# Side-chain swaps in a nanobody against a Lichtheimia thioesterase domain

The nanobody covers a mixed surface on a thioesterase domain-containing protein from Lichtheimia. This surface takes in loops near the N-terminus, adjoining helices, and strands bearing both nonpolar and charged side chains. All structures and outcomes here are model predictions, and none comes from an experiment.

Target sequence: MNHNTGNIPFFANSQGSMNPSCGIVGMQILPDVAIKYPQLKDRIQRMNTYEQTHGPFWDGGILSNLTLIDAMPNKVVWEFRIEKRHCNHMGKMHGGCMVTVLDIASSFALLTYTGRSHWKSLGVSTDINANYMRGMNAGQTARFECRVQRCGKNMANLYTEVLDEGGRVCYAGSHTKFSTDPKL

Starting nanobody: EVQLQASGGGFVQPGGSLRLSCAASGATSSNYIMGWFRQAPGKEREFVSAITVSAFSRHYYADSVKGRFTISRDNSKNTVYLQMNSLRAEDTATYYCAWRRISVTSTGFQYWGQGTQVTVSS

The predicted pose of the binder on its target:
């Protein structure tokens, strides 16, 4: 599987032209992560396109604030930029918003799973549990560290810690998913 | 539109040090990548180093400069530095600062500075 891990072609681009390209609204991913894990890039693109063509959906208001900044076996790391529209009347990120972000962000960890079970889709949620330990404000950026605890044929267990910029754990949550893939 | 101002080039003996600076101005997004490329006469432009300008920065280096060069940024997030230590003759080049948005599409760097000359010679 791994055979060219040290090559970062997007930084070798010598086309120093002045014309910028337009960005795509929605979730984003760092270029080196997209090269290393193209399946993460592909899923982000499909979800962004679906929101653009068939949206807006309930969680569409958080997509453009999510950037996938790192990935490794069984783990993805996201940034989420908190804006006032994500906050409750106390100026803190709404608990429902945090859970919505956790739901979306943690599901992508399945695309880095290295075991024998390979889901074609990200399945559906059967359980989400959240612990709210320290509120975060508009203007802060949260780091969602999402890992696969286990992934079997039918069920997956995901765990997420959400850190502030100082590295303190502000939220944490578990997420259980059920596969919707056709069985053989 | 982003404008880039690079500075800090010069002449230095082998083993010496220089620090390059690049200031970004204009309509910048909240998160982006800034980097350094270099081009020696008769050679293609090559990647040197890059940094994500975001809350959780990542640092990138070409193999040829790892351990000798350090990229960093100031607290304002508008200026990027390249500390170049243990300079060698092969580091002689025009160094270009570059800027790109973070995007799901791989489009390369959109904005470039005019370059600053680094010459490493006895």
């Amino acid at each position: 599987m791994n055979h060219n891990t040290g090559n970062i072609p997007f930084f070798a681009n010598s086309q120093g032209s002045m014309n910028p390209s337009c960005g795509i609204v929605g979730m984003q991913i760092l270029p080196d992560v997209a090269i290393k894990y193209p399946q993460l890039k592909d899923r982000i693109q499909r979800m962004n396109t679906y929101e653009q063509t068939h949206g807006p959906f309930w969680d569409g208001g958080i997509l453009s604030n999510l950037t996938l900044i790192d990935a490794m076996p069984n783990k993805v790391v996201w940034e989420f930029r908190i804006e006032k529209r994500h906050c409750n009347h106390m100026g803190k990120m709404h608990g429902g918003c945090m859970v919505t972000v956790l739901d979306i962000a943690s599901s992508f960890a399945l695309l880095t799973y290295t075991g024998r079970s390979h889901w074609k889709s990200l399945g559906v949620s059967t359980d989400i549990n959240a612990n709210y330990m320290r509120g975060m404000n508009a203007g802060q950026t949260a780091r969602f560290e999402c890992r696969v605890q286990r992934c079997g044929k039918n069920m997956a267990n995901l765990y997420t810690e959400v850190l502030d910029e100082g590295g303190r754990v502000c939220y944490a949550g578990s997420h259980t998913k059920f596969s919707t893939d056709p069985k053989l | 539109e982003v404008q880039l101002q690079a500075s800090g080039g010069g002449f230095v003996q082998p083993g010496g040090s220089l620090r390059l600076s690049c200031a970004a101005s204009g309509a910048t997004s909240s998160n982006y990548i800034m980097g350094w490329f270099r081009q020696a006469p008769g050679k293609e432009r090559e990647f040197v180093s890059a940094i994500t300008v975001s809350a959780f920065s990542r640092h990138y280096y070409a193999d040829s400069v790892k351990g000798r060069f350090t990229i960093s940024r100031d607290n304002s997030k508008n200026t990027v530095y390249l500390q170049m230590n243990s300079l060698r003759a092969e580091d002689t080049a025009t160094y270009y600062c570059a800027w790109r948005r973070i995007s799901v599409t791989s489009t390369g760097f959109q904005y470039w500075g005019q370059g600053t000359q680094v010459t490493v010679s006895s």

Numbering is sequential along each chain and follows no antibody scheme. Every swap is in the nanobody. Each variant is built from and compared with the reference, the best design up to that point.

## F56Y

F56Y lowers predicted affinity. In CDR2, Phe56 packs against target Ile69, Glu79, Thr141, Ala142, Arg143, Asp164 and Glu165, and its backbone hydrogen-bonds to Glu79. Tyrosine bonds to the backbone of Thr141 and Asp164, but loses the Glu79 bond and its packing on Thr141, Ala142 and Asp164. Nanobody Ala55 also leaves target Glu165, while nanobody Asn31 gains a bond to target Thr67. The added hydroxyl seems to cost more in fit than it returns.

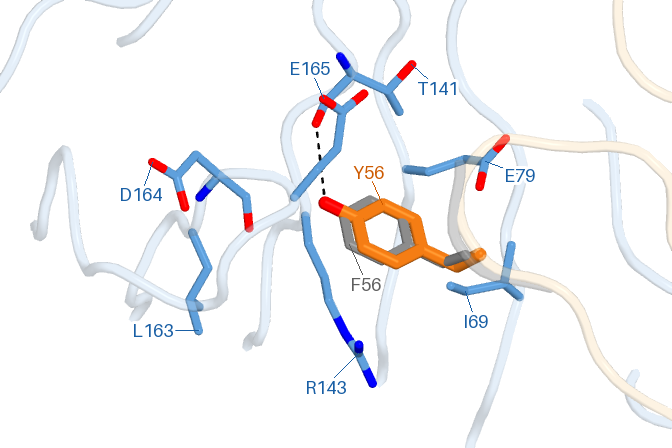
F56Y near target Thr141 and Asp164, with the old side chain gray, the new one orange and target residues blue. The close-ups each come from a single predicted structure, whose polar contacts are dashed; the text counts only contacts that most of the models share.

## V104I

Predicted affinity is essentially unchanged with V104I, and valine stays. Either CDR3 residue packs against target Ile29, Lys41, Ile44 and Gln45 and makes a backbone hydrogen bond to Gln28. The extra methylene finds no new partner.

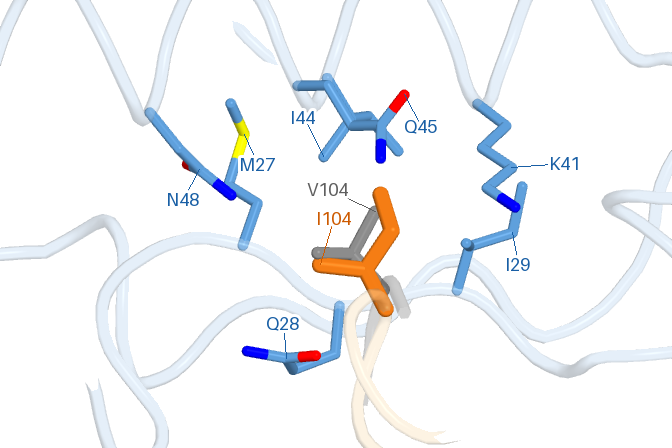
V104I beside target Ile29, Lys41, Ile44 and Gln45.

## R58N

R58N is a far poorer predicted binder. Arg58 in CDR2 forms salt bridges with target Asp32 and Asp70 and hydrogen-bonds to the Ile69 backbone. The variant cannot be placed reliably, so its contacts are unknown. Short, neutral asparagine is probably a poor match for this acidic patch.

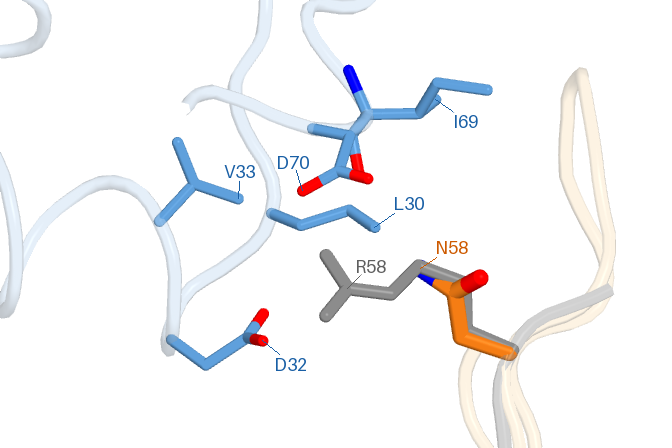
R58N laid onto the reference pose, near target Asp32 and Asp70.

## F56T

Predicted affinity decreases sharply with F56T, and no dependable binding arrangement emerges. Threonine is probably too small to replace a ring that reaches from target Ile69 to Glu165.

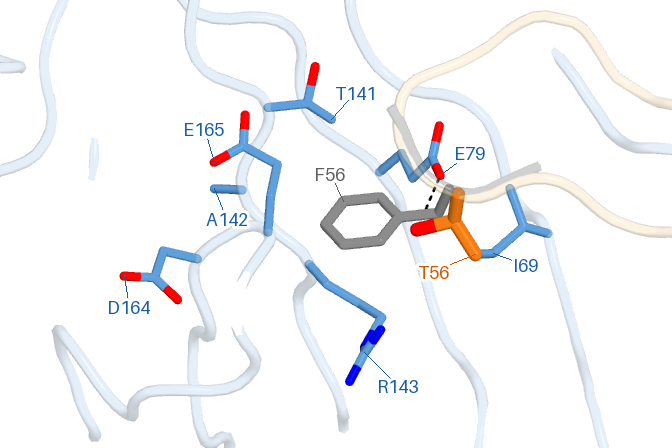
F56T among target Ile69, Thr141, Arg143 and Glu165.

## F56H

F56H ranks far worse. Histidine keeps the backbone bond to target Glu79 and packs on Ile69, Glu79 and Arg143, but gives up Thr141, Ala142, Asp164 and Glu165. Taken with tyrosine and threonine, this suggests a site suited to a full-sized, nonpolar ring.

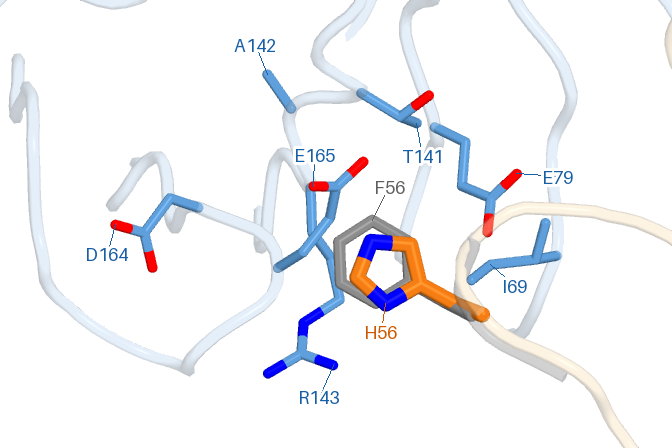
F56H beside target Ile69, Glu79 and Arg143.

## R58Y

R58Y is predicted to be severely damaging. The model settles on no trustworthy placement for the variant. Tyrosine is larger than asparagine but equally uncharged, which points to a need for positive charge opposite target Asp32 and Asp70.

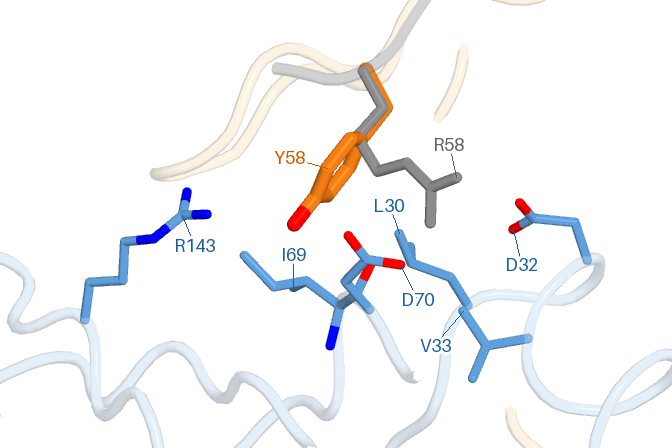
R58Y laid onto the reference pose, near target Asp32, Ile69 and Asp70.

## T52Y + F109W

Predicted affinity increases with T52Y + F109W, and this variant becomes the reference. In CDR2, Thr52 packs only on target Leu30. Tyrosine retains that contact, extends to Ile69 and Glu79, and hydrogen-bonds to Glu79. In CDR3, Trp109 packs on target Phe11 as phenylalanine does, and adds a bond between its own backbone and that of Gly16. Nanobody Val104 loses contact with target Ile29. Either larger side chain could help, and their contributions cannot be separated.

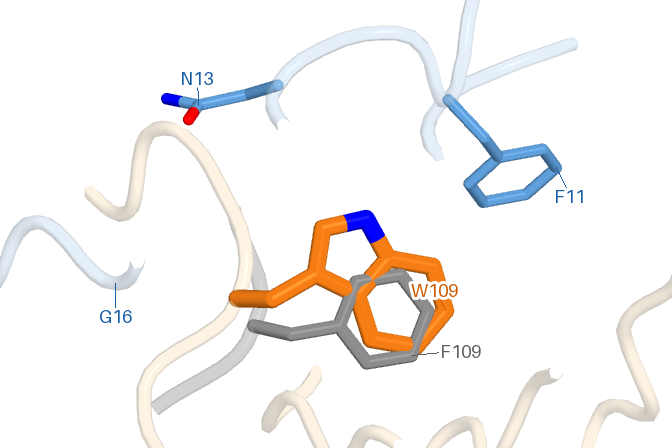
F109W beside target Phe11, Asn13 and Gly16.

## R58K

R58K ranks better and is carried forward. Lysine keeps arginine's salt bridge to target Asp32 and its bond to the Ile69 backbone, loses the Asp70 bridge, and gains packing on Leu30. Unlike asparagine and tyrosine, it preserves a positive charge on a long, flexible chain. The Leu30 contact may explain its advantage over arginine, although this comparison is made only with nanobody Tyr52 and Trp109 present.

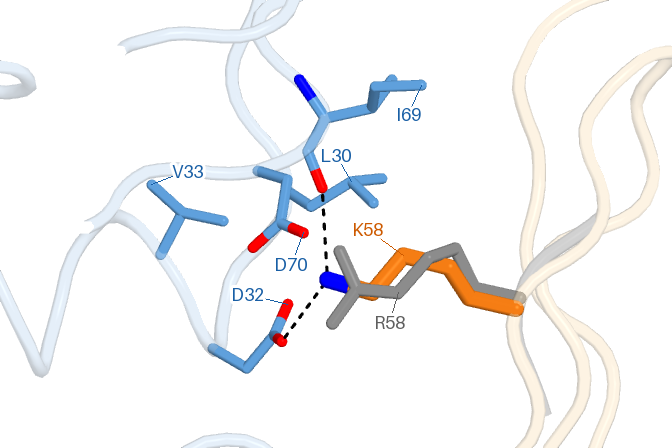
R58K near target Leu30, Asp32, Ile69 and Asp70.

## I102Y

With I102Y, predicted affinity is much lower. Ile102 in CDR3 rests on target Leu30, whereas tyrosine also touches Gln28, Pro31 and Thr67. The wider contact does not explain the decline. The bulky, polar-tipped ring may simply fit less comfortably than a compact aliphatic group.

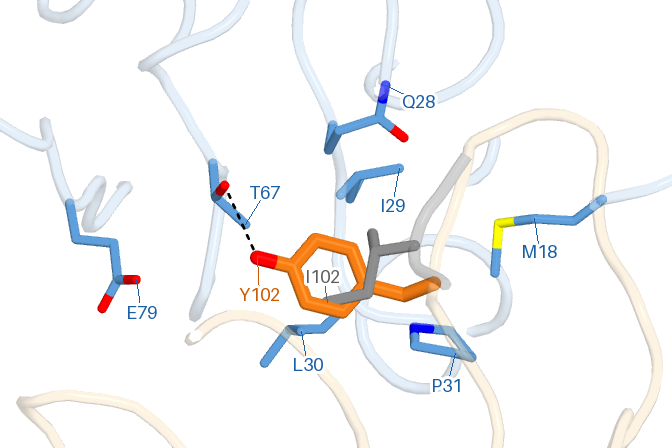
I102Y among target Gln28, Leu30, Pro31 and Thr67.

## N31R

N31R is a better predicted binder and becomes the reference. Asn31 in CDR1 only grazes target Thr67 and Glu79. Arginine hydrogen-bonds to the backbone of Gly26, Ser64 and Leu66, bonds to Thr67, and packs along Gln28 and Thr67. Its length and donor-rich guanidinium group suit these backbone carbonyls, which plausibly outweighs nanobody Phe56 losing its packing on target Glu79.

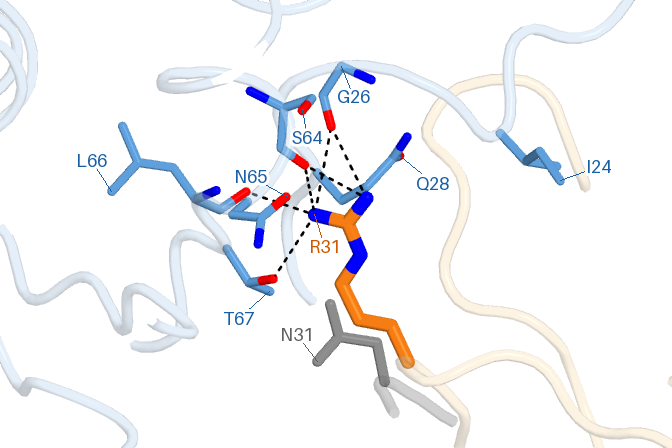
N31R with target Gly26, Gln28, Ser64, Leu66 and Thr67.

## S30D

S30D is predicted to be tolerated without clear benefit, so serine remains. In the reference, this CDR1 residue has no stable partner on the target, and aspartate only brushes target Ile24. The position appears peripheral.

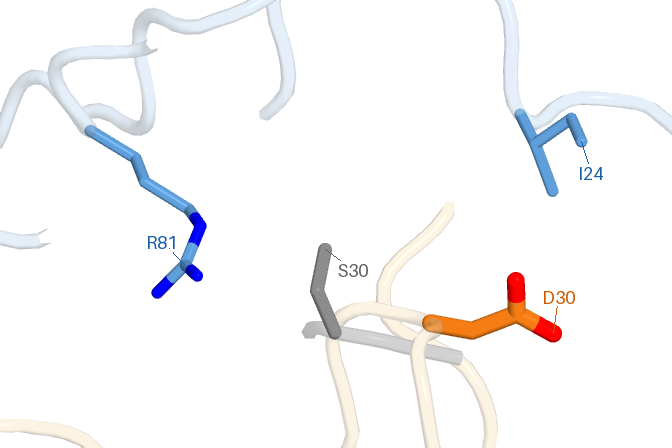
S30D near target Ile24 and Arg81.

## R31M + G108S

R31M + G108S ranks far worse. Methionine retains packing on target Thr67 but loses the Gln28 contact and all of arginine's hydrogen bonds. In CDR3, Ser108 bonds to the backbone of target Gly16, which glycine only skims. Elsewhere, nanobody Phe56 and Val104 regain target Glu79 and Ile29, respectively, while nanobody Phe37 and Arg100 lose target Ala12 and Pro31. The missing arginine bonds are a plausible cause, but neither swap is tested alone.

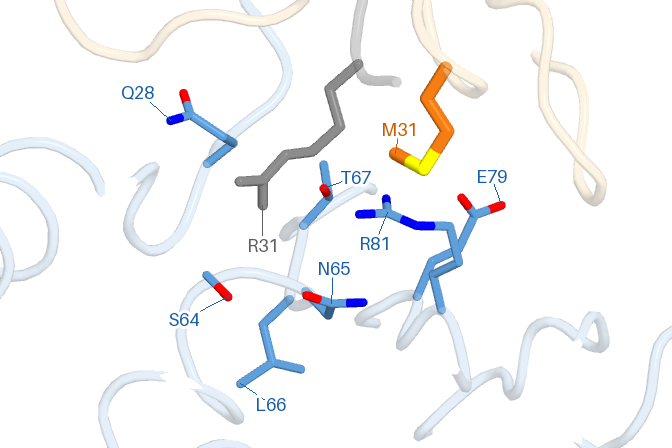
R31M near target Gln28, Ser64, Leu66 and Thr67.

## V104Q

Predicted affinity decreases with V104Q. Val104 at this stage packs on target Ile44 and Gln45, and its backbone bonds to Gln28 and Gln45. Glutamine keeps only the Gln45 packing, and a salt bridge gained between nanobody Lys58 and target Asp70 does not compensate. Since isoleucine is tolerated earlier, a branched nonpolar side chain seems best suited to this helix face.

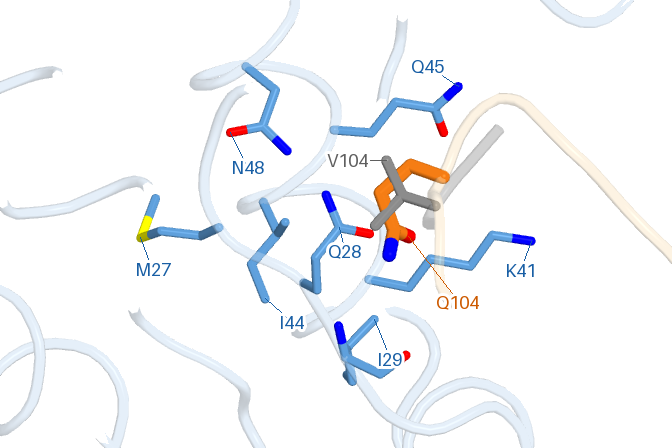
V104Q beside target Gln28, Ile44 and Gln45.

## I33L

I33L ranks about level with the reference and is not retained. Ile33 in CDR1 packs on target Phe11 and Pro31, and leucine keeps only Pro31. Nanobody Ile102 gains target Pro31, while nanobody Lys58 trades packing on target Leu30 for a bridge to Asp70. These small shifts appear to cancel.

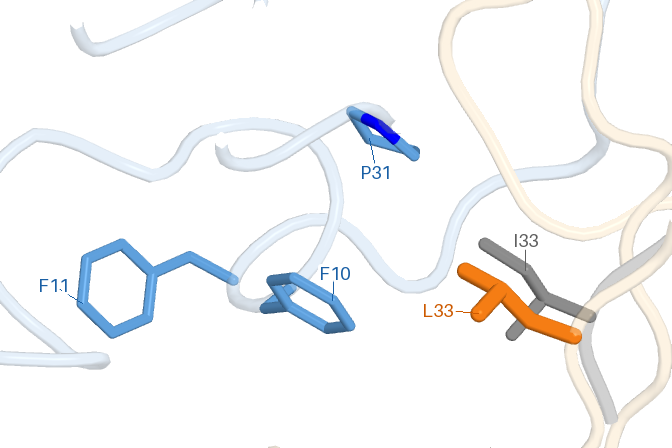
I33L beside target Phe10, Phe11 and Pro31.

## R31Q

R31Q is a poorer predicted binder. Glutamine hydrogen-bonds to target Thr67, Glu79 and Arg81 and packs on Arg81, but lacks arginine's bonds to the Gly26, Ser64 and Leu66 backbone. Nanobody Phe56 and Val104 recover target Glu79 and Ile29 without offsetting the loss. Asparagine, methionine and glutamine all miss those backbone groups, suggesting that both reach and hydrogen-bond donors matter.

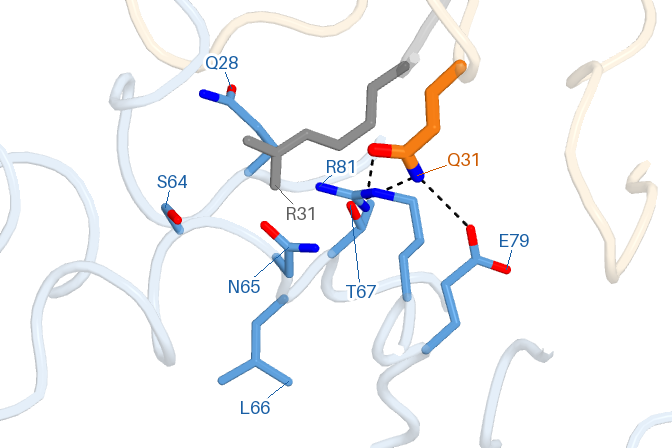
R31Q near target Thr67, Glu79 and Arg81.

## The final design

The best design carries N31R + T52Y + R58K + F109W. It ranks far better than the starting nanobody, and its interface is predicted with confidence.

Final nanobody: EVQLQASGGGFVQPGGSLRLSCAASGATSSRYIMGWFRQAPGKEREFVSAIYVSAFSKHYYADSVKGRFTISRDNSKNTVYLQMNSLRAEDTATYYCAWRRISVTSTGWQYWGQGTQVTVSS

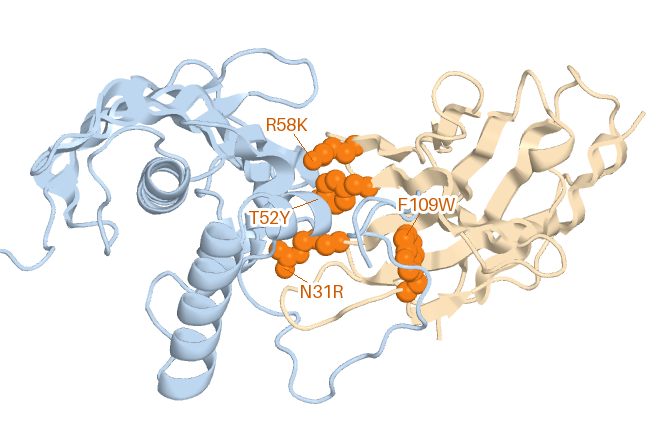
The final complex, with the target pale blue, the nanobody pale orange and side chains that differ from the start as orange spheres.

## What the target wants from a binder

The predictions favor phenylalanine at nanobody position 56, against target Thr141 to Arg143, Asp164 and Glu165. They favor a long, positive side chain at 58, preferably lysine in this background, facing target Asp32. At 31 they favor arginine, which reaches the target backbone at Gly26, Ser64 and Leu66. Tyr52 and Trp109 are favored as a pair, engaging target Glu79 and Phe11, respectively.

Target Phe11 is also surrounded by nanobody Ile33, Phe37, Phe47, Ala50, Tyr60 and Arg100, of which only Ile33 is varied here. Aliphatic side chains suit nanobody positions 33, 102 and 104, while position 30 accepts serine or aspartate.

The predictions argue against smaller or more polar residues at 56, neutral residues at 58, replacing Arg31, tyrosine at 102 and glutamine at 104. Extra contacts or new hydrogen bonds alone do not ensure higher predicted affinity, particularly when they displace existing ones.